Biochemist: The target is a response regulator receiver domain-containing protein from Tepidamorphaceae. The site mixes greasy side chains with charged ones and exposed backbone. How does an antibody Fv cover the first while satisfying the rest?

The target sequence: MFHVVEDDAAVADALVLMLREFDHEVRSYPDAEEFLREARLAGSDTVIVDLALPGMGGGELVRFLETIADPPRVVVISGEPQGELDRHLEGLPKLPVIRKPVDVEDLRRLF

The starting Fv: VH: QVQLQQPGAEVVKPGASVRLSCKASGYTDTRDFMNWVKQRPGQGLEWIGNINLRRGSTNHNEKFKSKATLTADTSSSTAYMQLSSLTSDDSAVYYCARPQQFPEFFAYWGQGTTLTVSS VL: DVQMTQSPASLSVSVGETVTITCRASENAFGGVAWYQQKQGKSPQLLVYAFIVLAAGVPSRFSGSGSGTQYSLKINSLQSEDFGSYYCQHSHKGITTFGSGTKLEIK

Co-folded model of the target and the binder:
Amino acid sequence: MFHVVEDDAAVADALVLMLREFDHEVRSYPDAEEFLREARLAGSDTVIVDLALPGMGGGELVRFLETIADPPRVVVISGEPQGELDRHLEGLPKLPVIRKPVDVEDLRRLF
Amino acid sequence: QVQLQQPGAEVVKPGASVRLSCKASGYTDTRDFMNWVKQRPGQGLEWIGNINLRRGSTNHNEKFKSKATLTADTSSSTAYMQLSSLTSDDSAVYYCARPQQFPEFFAYWGQGTTLTVSS
Amino acid sequence: DVQMTQSPASLSVSVGETVTITCRASENAFGGVAWYQQKQGKSPQLLVYAFIVLAAGVPSRFSGSGSGTQYSLKINSLQSEDFGSYYCQHSHKGITTFGSGTKLEIK
């Protein structure tokens, strides 16, 4: 199952539609707080996190997900310039990064 | 209705071993960890360890590594904790606990087994 | 192992007051913190998980907060049924540590 944490509804809807075309179950969440309240994670799940979230930042959410036992696969999405992206990811393990705008080929690589 | 069923009480002699059980019902996710927690009378909670019910891997609080052995029978959804070389310090309530959403946070608790180590 | 320093050890307060219980981790906990309530003679009950999320059925007068090494449980407008012991928990990669507990007594 895929979980999409993205505050831009148009981006979230596009990701949901693309993932469903590959026969994946997917849920979206507008921010990290709702994800933490509503998500039911399994270790086989993938969580796609936008770094630029309102409230709790995407980097903070990624760091939390690294603390759990049997963590999901985490994929980062960003529309920020490379310099800003590098700052957000400083100190994090190497994670798959998808640049906005998201392309079907970027998602296919996750399968 | 998820439930964790534990025996209410066990009385054992010093030096013996005991195996405490915790049976899950209500069909929880088998990928969950079963956790064991000790509480002596009037004292706080001490985490003993856990077992991954799917993989069989374990983690222990270092304090309990030689005292407690954790096993599981996935076909019956039952976890076991064997306590060895019992002393009066082992007299306590022992809880099993399982997560729901995130594997670290214990949403479901058994009622606890009261272990009395007495001559 | 991460150590959790919980304070205060006990607290005597009146119904209607606001209470804050604190846990300090020996290193950054990254939100891997939960809070439990235990009433006398009962099993612990999960109140808050992932440092901010209320467990199902928990009244909204409870809230969790924190970052880094500092985490708090807040009880607004304390009720008589809130009497009991409270424990913080830190977990990282399946390793768990409980705080020493806070006994909350109604004055």

Structural biologist: Every structure and outcome here is computed from modelled complexes, not measured. Numbering is sequential along each chain. HC and LC mark the antibody's heavy and light chains; residues without a prefix are the target's. Initially, HC CDR3 lies over Leu36, Phe64 and Ile68, with light-chain loops alongside.

Biochemist: Take HC P103L with HC F105Y. In CDR3, the proline rests on Ala69 and the phenylalanine on Phe64.

Structural biologist: This variant is predicted to bind more tightly and becomes the incumbent, the design later variants build on. Both new residues meet Phe64, while HC Phe102 leaves it and gains Ala39. Leucine may cover that ring well, but neither substitution can be credited separately.

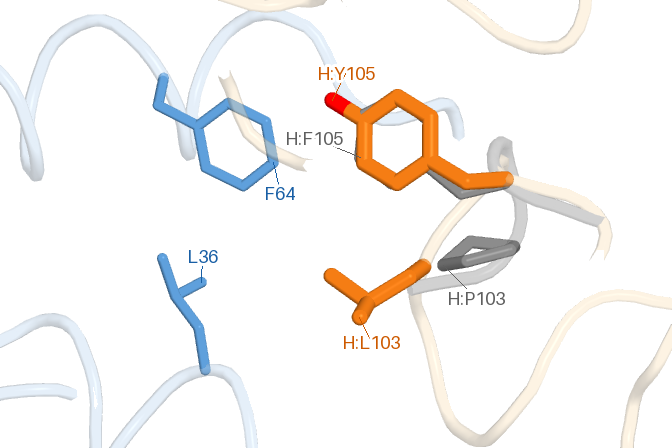
HC P103L and F105Y near Leu36 and Phe64, with the old binder laid onto the new pose; old side chains are gray, new ones orange and target residues blue. In every panel, a dashed line is a polar contact in that particular model; the discussion ignores those that don't recur across predictions.

Biochemist: What about HC Y105L, LC G31S and LC K93E? The tyrosine contacts Phe64, which the glycine grazes. The CDR3 lysine salt-bridges Glu66 and hydrogen-bonds to the backbone from Glu66 to Ile68.

Structural biologist: The modelled interaction gets much weaker. HC Leu105 loses Phe64, LC Ser31 only skims Glu60 and Phe64, and LC Glu93 keeps just the backbone bond to Thr67. Putting an acid near Glu66 plausibly contributes.

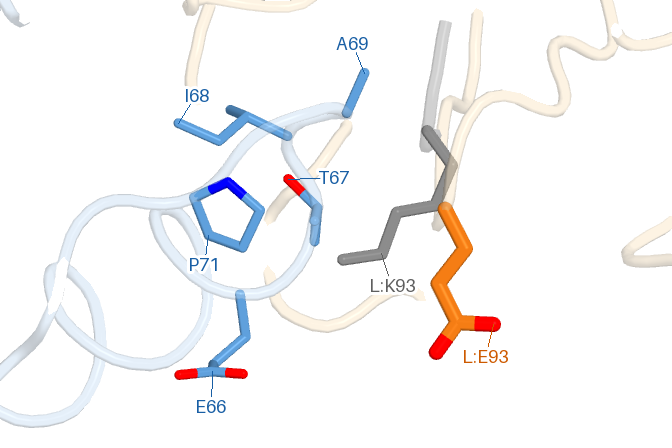
LC K93E beside Glu66, Thr67 and Ile68.

Biochemist: Consider HC F102I, LC A29Q and LC G32M. The phenylalanine sits among Leu36, Ala39, Leu41 and Ile68; in LC CDR1, the alanine brushes Thr67 and the glycine Phe64.

Structural biologist: Together they are predicted to be very harmful. No reliable complex emerges, so there are no new contacts to read. Isoleucine might underfill the ring's hydrophobic patch, or the larger light-chain residues might crowd the interface.

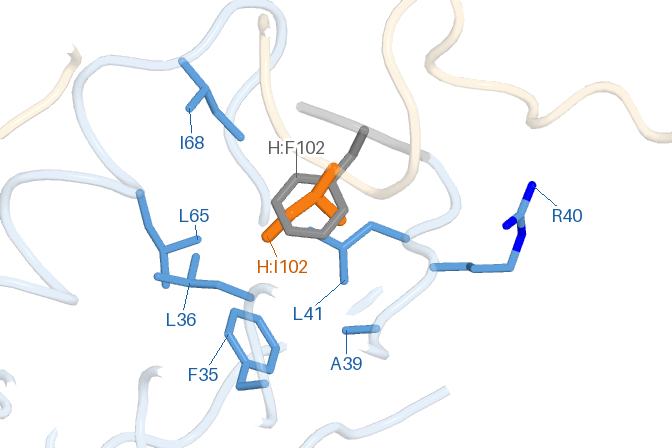
HC F102I with Leu36, Ala39, Leu41 and Ile68.

Biochemist: And LC G32S alone, replacing that glycine at the edge of Phe64?

Structural biologist: That is predicted to be helpful, and the serine is carried forward. It fits against Phe64 and Thr67, and LC Phe30 picks up Thr67 too. A small side chain probably fills a gap that glycine leaves open.

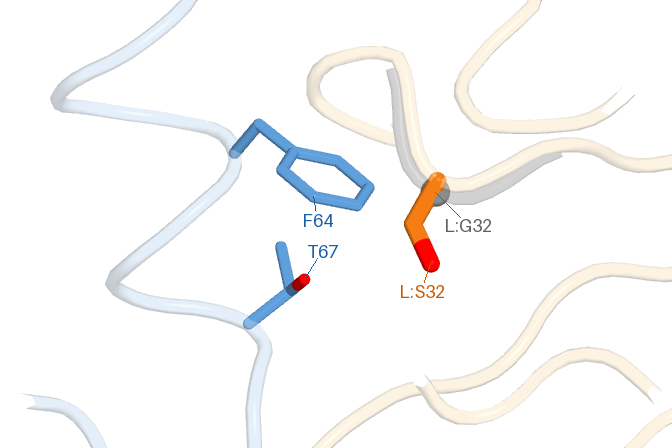
LC G32S next to Phe64 and Thr67.

Biochemist: In LC CDR3, His92 lightly touches Thr67, and Gly94 is marginally in contact with Ala69. What do H92N and G94W do?

Structural biologist: The variant is predicted to bind far more weakly. The asparagine remains peripheral, and the tryptophan finds no lasting partner. LC Lys93 loses its bond to the Glu66 backbone, HC Arg31 its bond to the Asp70 backbone, and HC Phe102 its contact with Phe35. The bulky indole may disturb the fit.

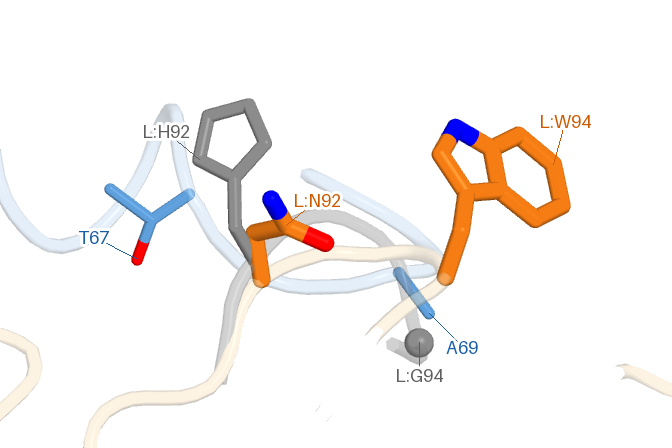
LC H92N and G94W near Thr67 and Ala69.

Biochemist: HC Y27V shrinks a CDR1 tyrosine that just reaches Arg40.

Structural biologist: It is predicted to be harmless, with no real gain, so the incumbent stays. Valine makes no persistent contact, suggesting that the tyrosine's touch contributes little.

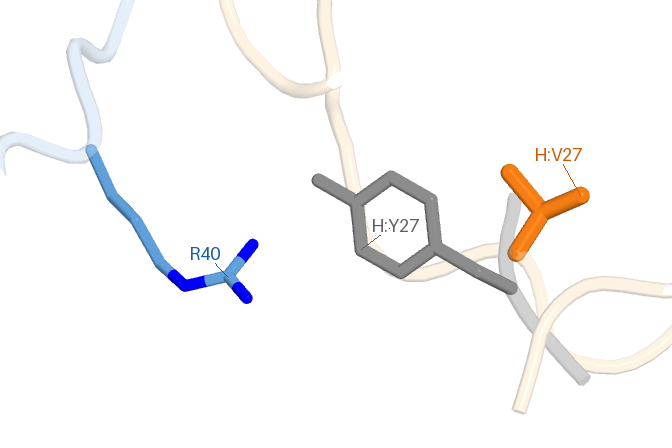
HC Y27V near Arg40.

Biochemist: How about HC Q101K, HC Y105F and LC G94L? The glutamine bonds to the Arg37 backbone and leans on Arg40. The tyrosine by now has no stable contact, and the glycine grazes Ala69.

Structural biologist: The modelled interaction gets stronger, making this the incumbent. HC Lys101 keeps the backbone bond and lies against Glu38, where positive charge should suit. HC Phe105 meets Phe64, and LC Leu94 covers Ala69. HC Asp29 also gains a salt bridge to Arg40, while HC Arg31 moves its backbone bond from Asp70 to Ala69. Which substitution matters most is unresolved.

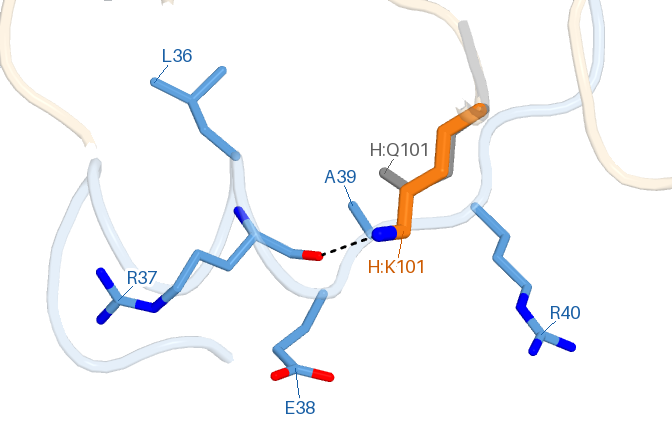
HC Q101K beside Arg37, Glu38 and Arg40.

Biochemist: Then HC D29Y with LC Y49N. The aspartate pairs with Arg40, and the framework tyrosine contacts Leu36.

Structural biologist: Weaker binding is predicted. HC Tyr29 lies against Arg40 and Leu41 and bonds to the latter's backbone, but LC Asn49 falls short of the target. Those gains apparently cannot repay losing both the salt bridge and the cover over Leu36.

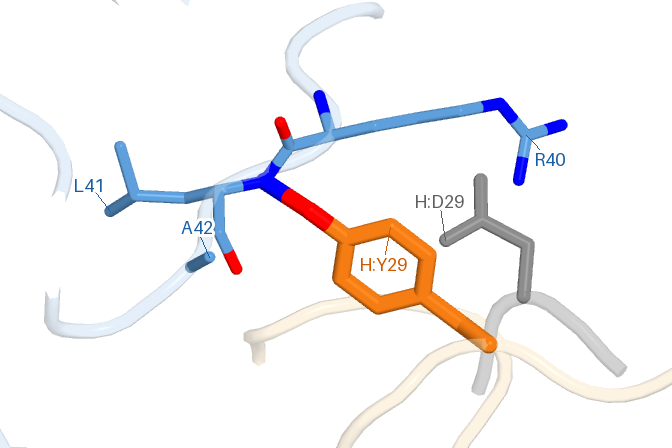
HC D29Y with Arg40 and Leu41.

Biochemist: Suppose we combine HC D29K, LC S32M and LC K93H. The aspartate holds Arg40, the serine meets Phe64 and Thr67, and the lysine runs along Thr67 and Ile68, bonding to the backbone.

Structural biologist: The combination is predicted to be severely harmful, and its binding mode is uncertain. Lysine could repel Arg40, methionine could overfill the serine's space, and histidine lacks lysine's reach. Any of these might be responsible.

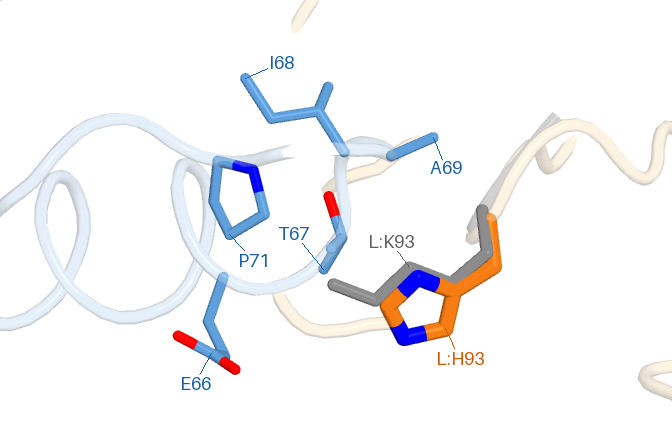
LC K93H by Glu66, Thr67 and Ile68, with the variant laid onto the earlier design's pose.

Biochemist: LC F30I changes only the CDR1 ring lying on Arg63 and Thr67.

Structural biologist: The modelled interaction weakens. Isoleucine touches the same residues, although HC Arg31 loses its bond to Ala69. The local contacts don't explain the decline; perhaps a flat ring lies against arginine better than a branched chain does.

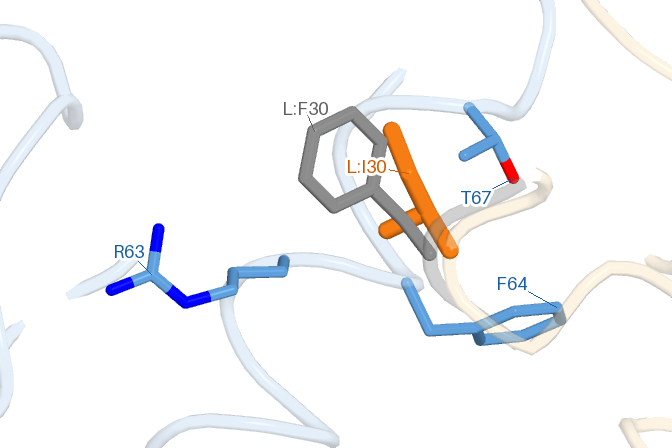
LC F30I against Arg63 and Thr67.

Biochemist: What of HC R31Y, LC F30S and LC Y49G? The arginine bonds to the Ala69 backbone, the phenylalanine covers Arg63 and Thr67, and the tyrosine meets Leu36.

Structural biologist: This one is predicted to bind much more weakly. HC Tyr31 and LC Gly49 hold nothing consistently, LC Ser30 retains only Arg63, and HC Asp29 sits less closely against Arg40. The cost probably combines a lost hydrogen bond with reduced aromatic surface.

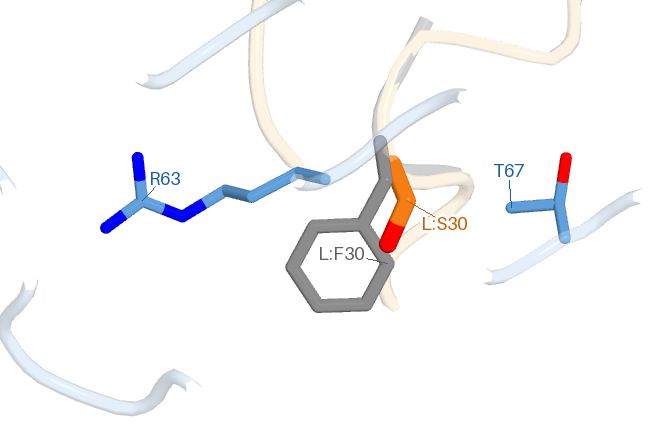
LC F30S near Arg63 and Thr67.

Biochemist: LC H92L and LC K93F make CDR3 greasier. The histidine skims Thr67, and the lysine bonds along the Glu66 to Ile68 backbone.

Structural biologist: The pair is predicted to be highly harmful, with no trustworthy placement on the target. Phenylalanine's side chain cannot donate hydrogen bonds, so backbone carbonyls may go unsatisfied, though the leucine could also be at fault.

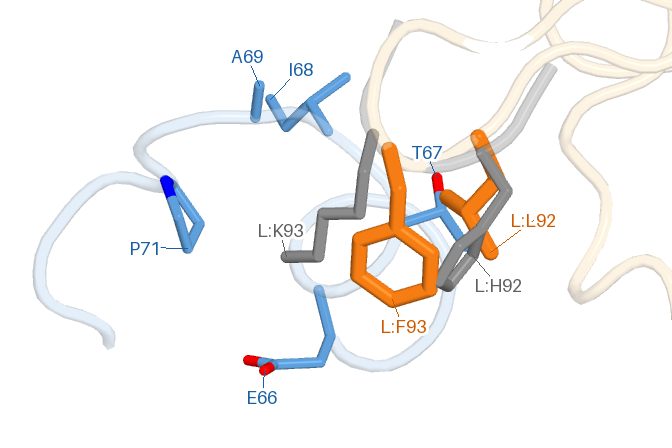
LC H92L and K93F by Glu66, Thr67 and Ile68, with the variant laid onto the earlier design's pose.

Biochemist: And HC Y27H? In the incumbent, that tyrosine has no dependable target contact.

Structural biologist: Predicted binding is essentially unchanged, and the tyrosine stays. Histidine doesn't engage the target either. As with valine, the position seems to lie outside the working interface.

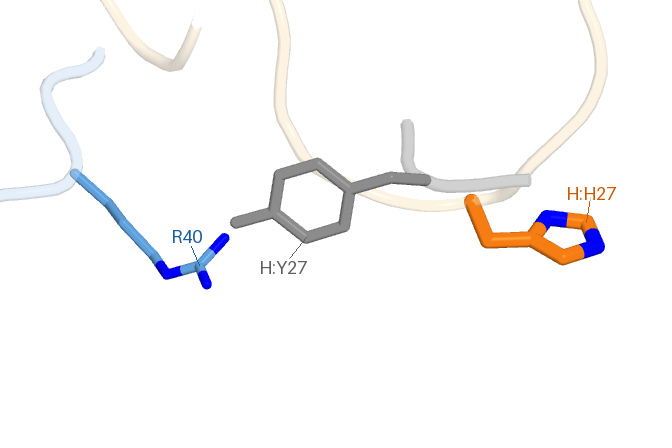
HC Y27H in the vicinity of Arg40.

Biochemist: Take LC V53N with LC H92Q. The CDR2 valine nestles against Glu33, Leu36 and Arg37, while the histidine brushes Thr67.

Structural biologist: They are predicted to be harmful. LC Gln92 settles against Thr67 and LC Phe51 gains Glu60, but LC Asn53 keeps only Glu33. The HC Asp29 salt bridge and HC Arg31 backbone bond also disappear. A polar amide is probably a poor partner for Leu36, though its effect isn't isolated.

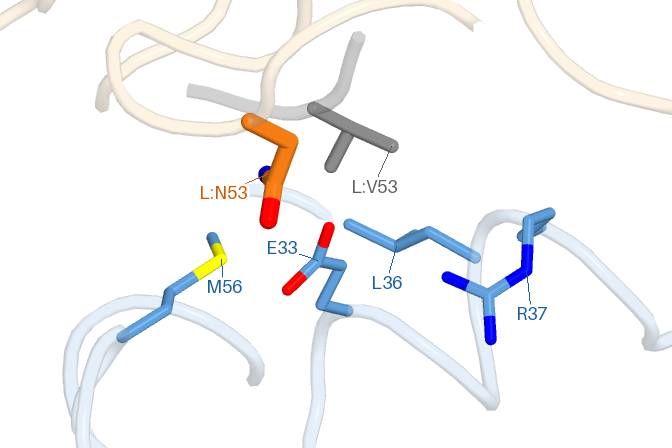
LC V53N with Glu33, Leu36 and Arg37.

Biochemist: What happens with LC A50G and LC K93Y? The CDR2 alanine touches Phe64, and the lysine follows the backbone around Thr67.

Structural biologist: The modelled interaction becomes far weaker, and the complex cannot be placed with confidence. Glycine removes a methyl group from beside Phe64, and a rigid tyrosine may be unable to follow lysine's path.

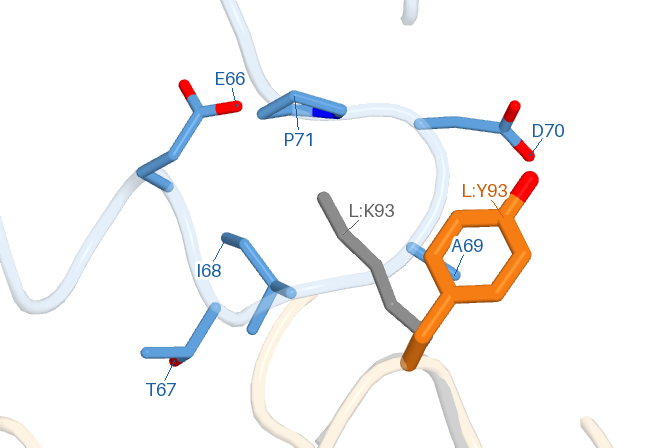
LC K93Y by Glu66, Thr67 and Ile68, with the variant laid onto the earlier design's pose.

Biochemist: Which design comes out best overall?

Structural biologist: The incumbent carrying HC Q101K, HC P103L, LC G32S and LC G94L, with HC position 105 back to phenylalanine. It is predicted to bind far more tightly than the starting Fv, through a confidently modelled interface.

Its sequence: VH: QVQLQQPGAEVVKPGASVRLSCKASGYTDTRDFMNWVKQRPGQGLEWIGNINLRRGSTNHNEKFKSKATLTADTSSSTAYMQLSSLTSDDSAVYYCARPQKFLEFFAYWGQGTTLTVSS VL: DVQMTQSPASLSVSVGETVTITCRASENAFGSVAWYQQKQGKSPQLLVYAFIVLAAGVPSRFSGSGSGTQYSLKINSLQSEDFGSYYCQHSHKLITTFGSGTKLEIK

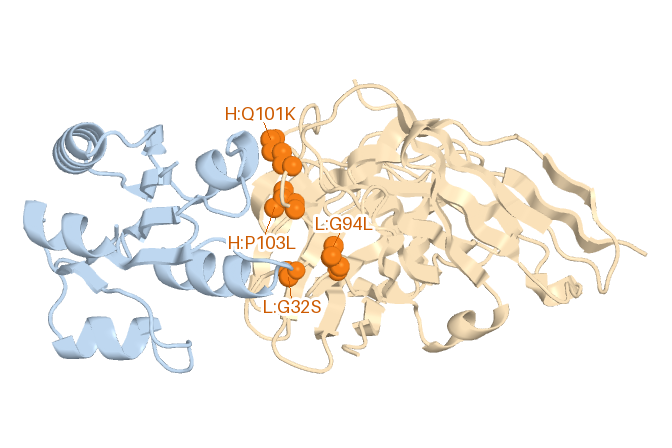
The whole final complex, with the target pale blue, the binder pale orange and side chains that differ from the start as orange spheres.

Biochemist: So what does this target want from a binder?

Structural biologist: The predictions favor a hydrophobic centre. HC Phe102 fills the patch around Leu36, Leu41 and Ile68; HC Leu103, HC Phe105 and LC Ala50 surround Phe64; and LC Tyr49 and LC Val53 cover Leu36. Single substitutions give the clearest evidence, favoring a small serine at LC 32 and an aromatic ring at LC 30, while HC 27 looks tolerant.

Around the rim, they favor LC Leu94 over Ala69 and complementary charges, with HC Asp29 at Arg40 and HC Lys101 near Glu38. LC Lys93, HC Arg31 and HC Glu104 bond to the backbone between Glu66 and Ala69.

They disfavor replacing LC Lys93 or LC His92, putting methionine at LC 32 or tryptophan at LC 94, stripping hydrophobic cover from Leu36, and facing like charges together. Those warnings come from combined substitutions, so each is an inference.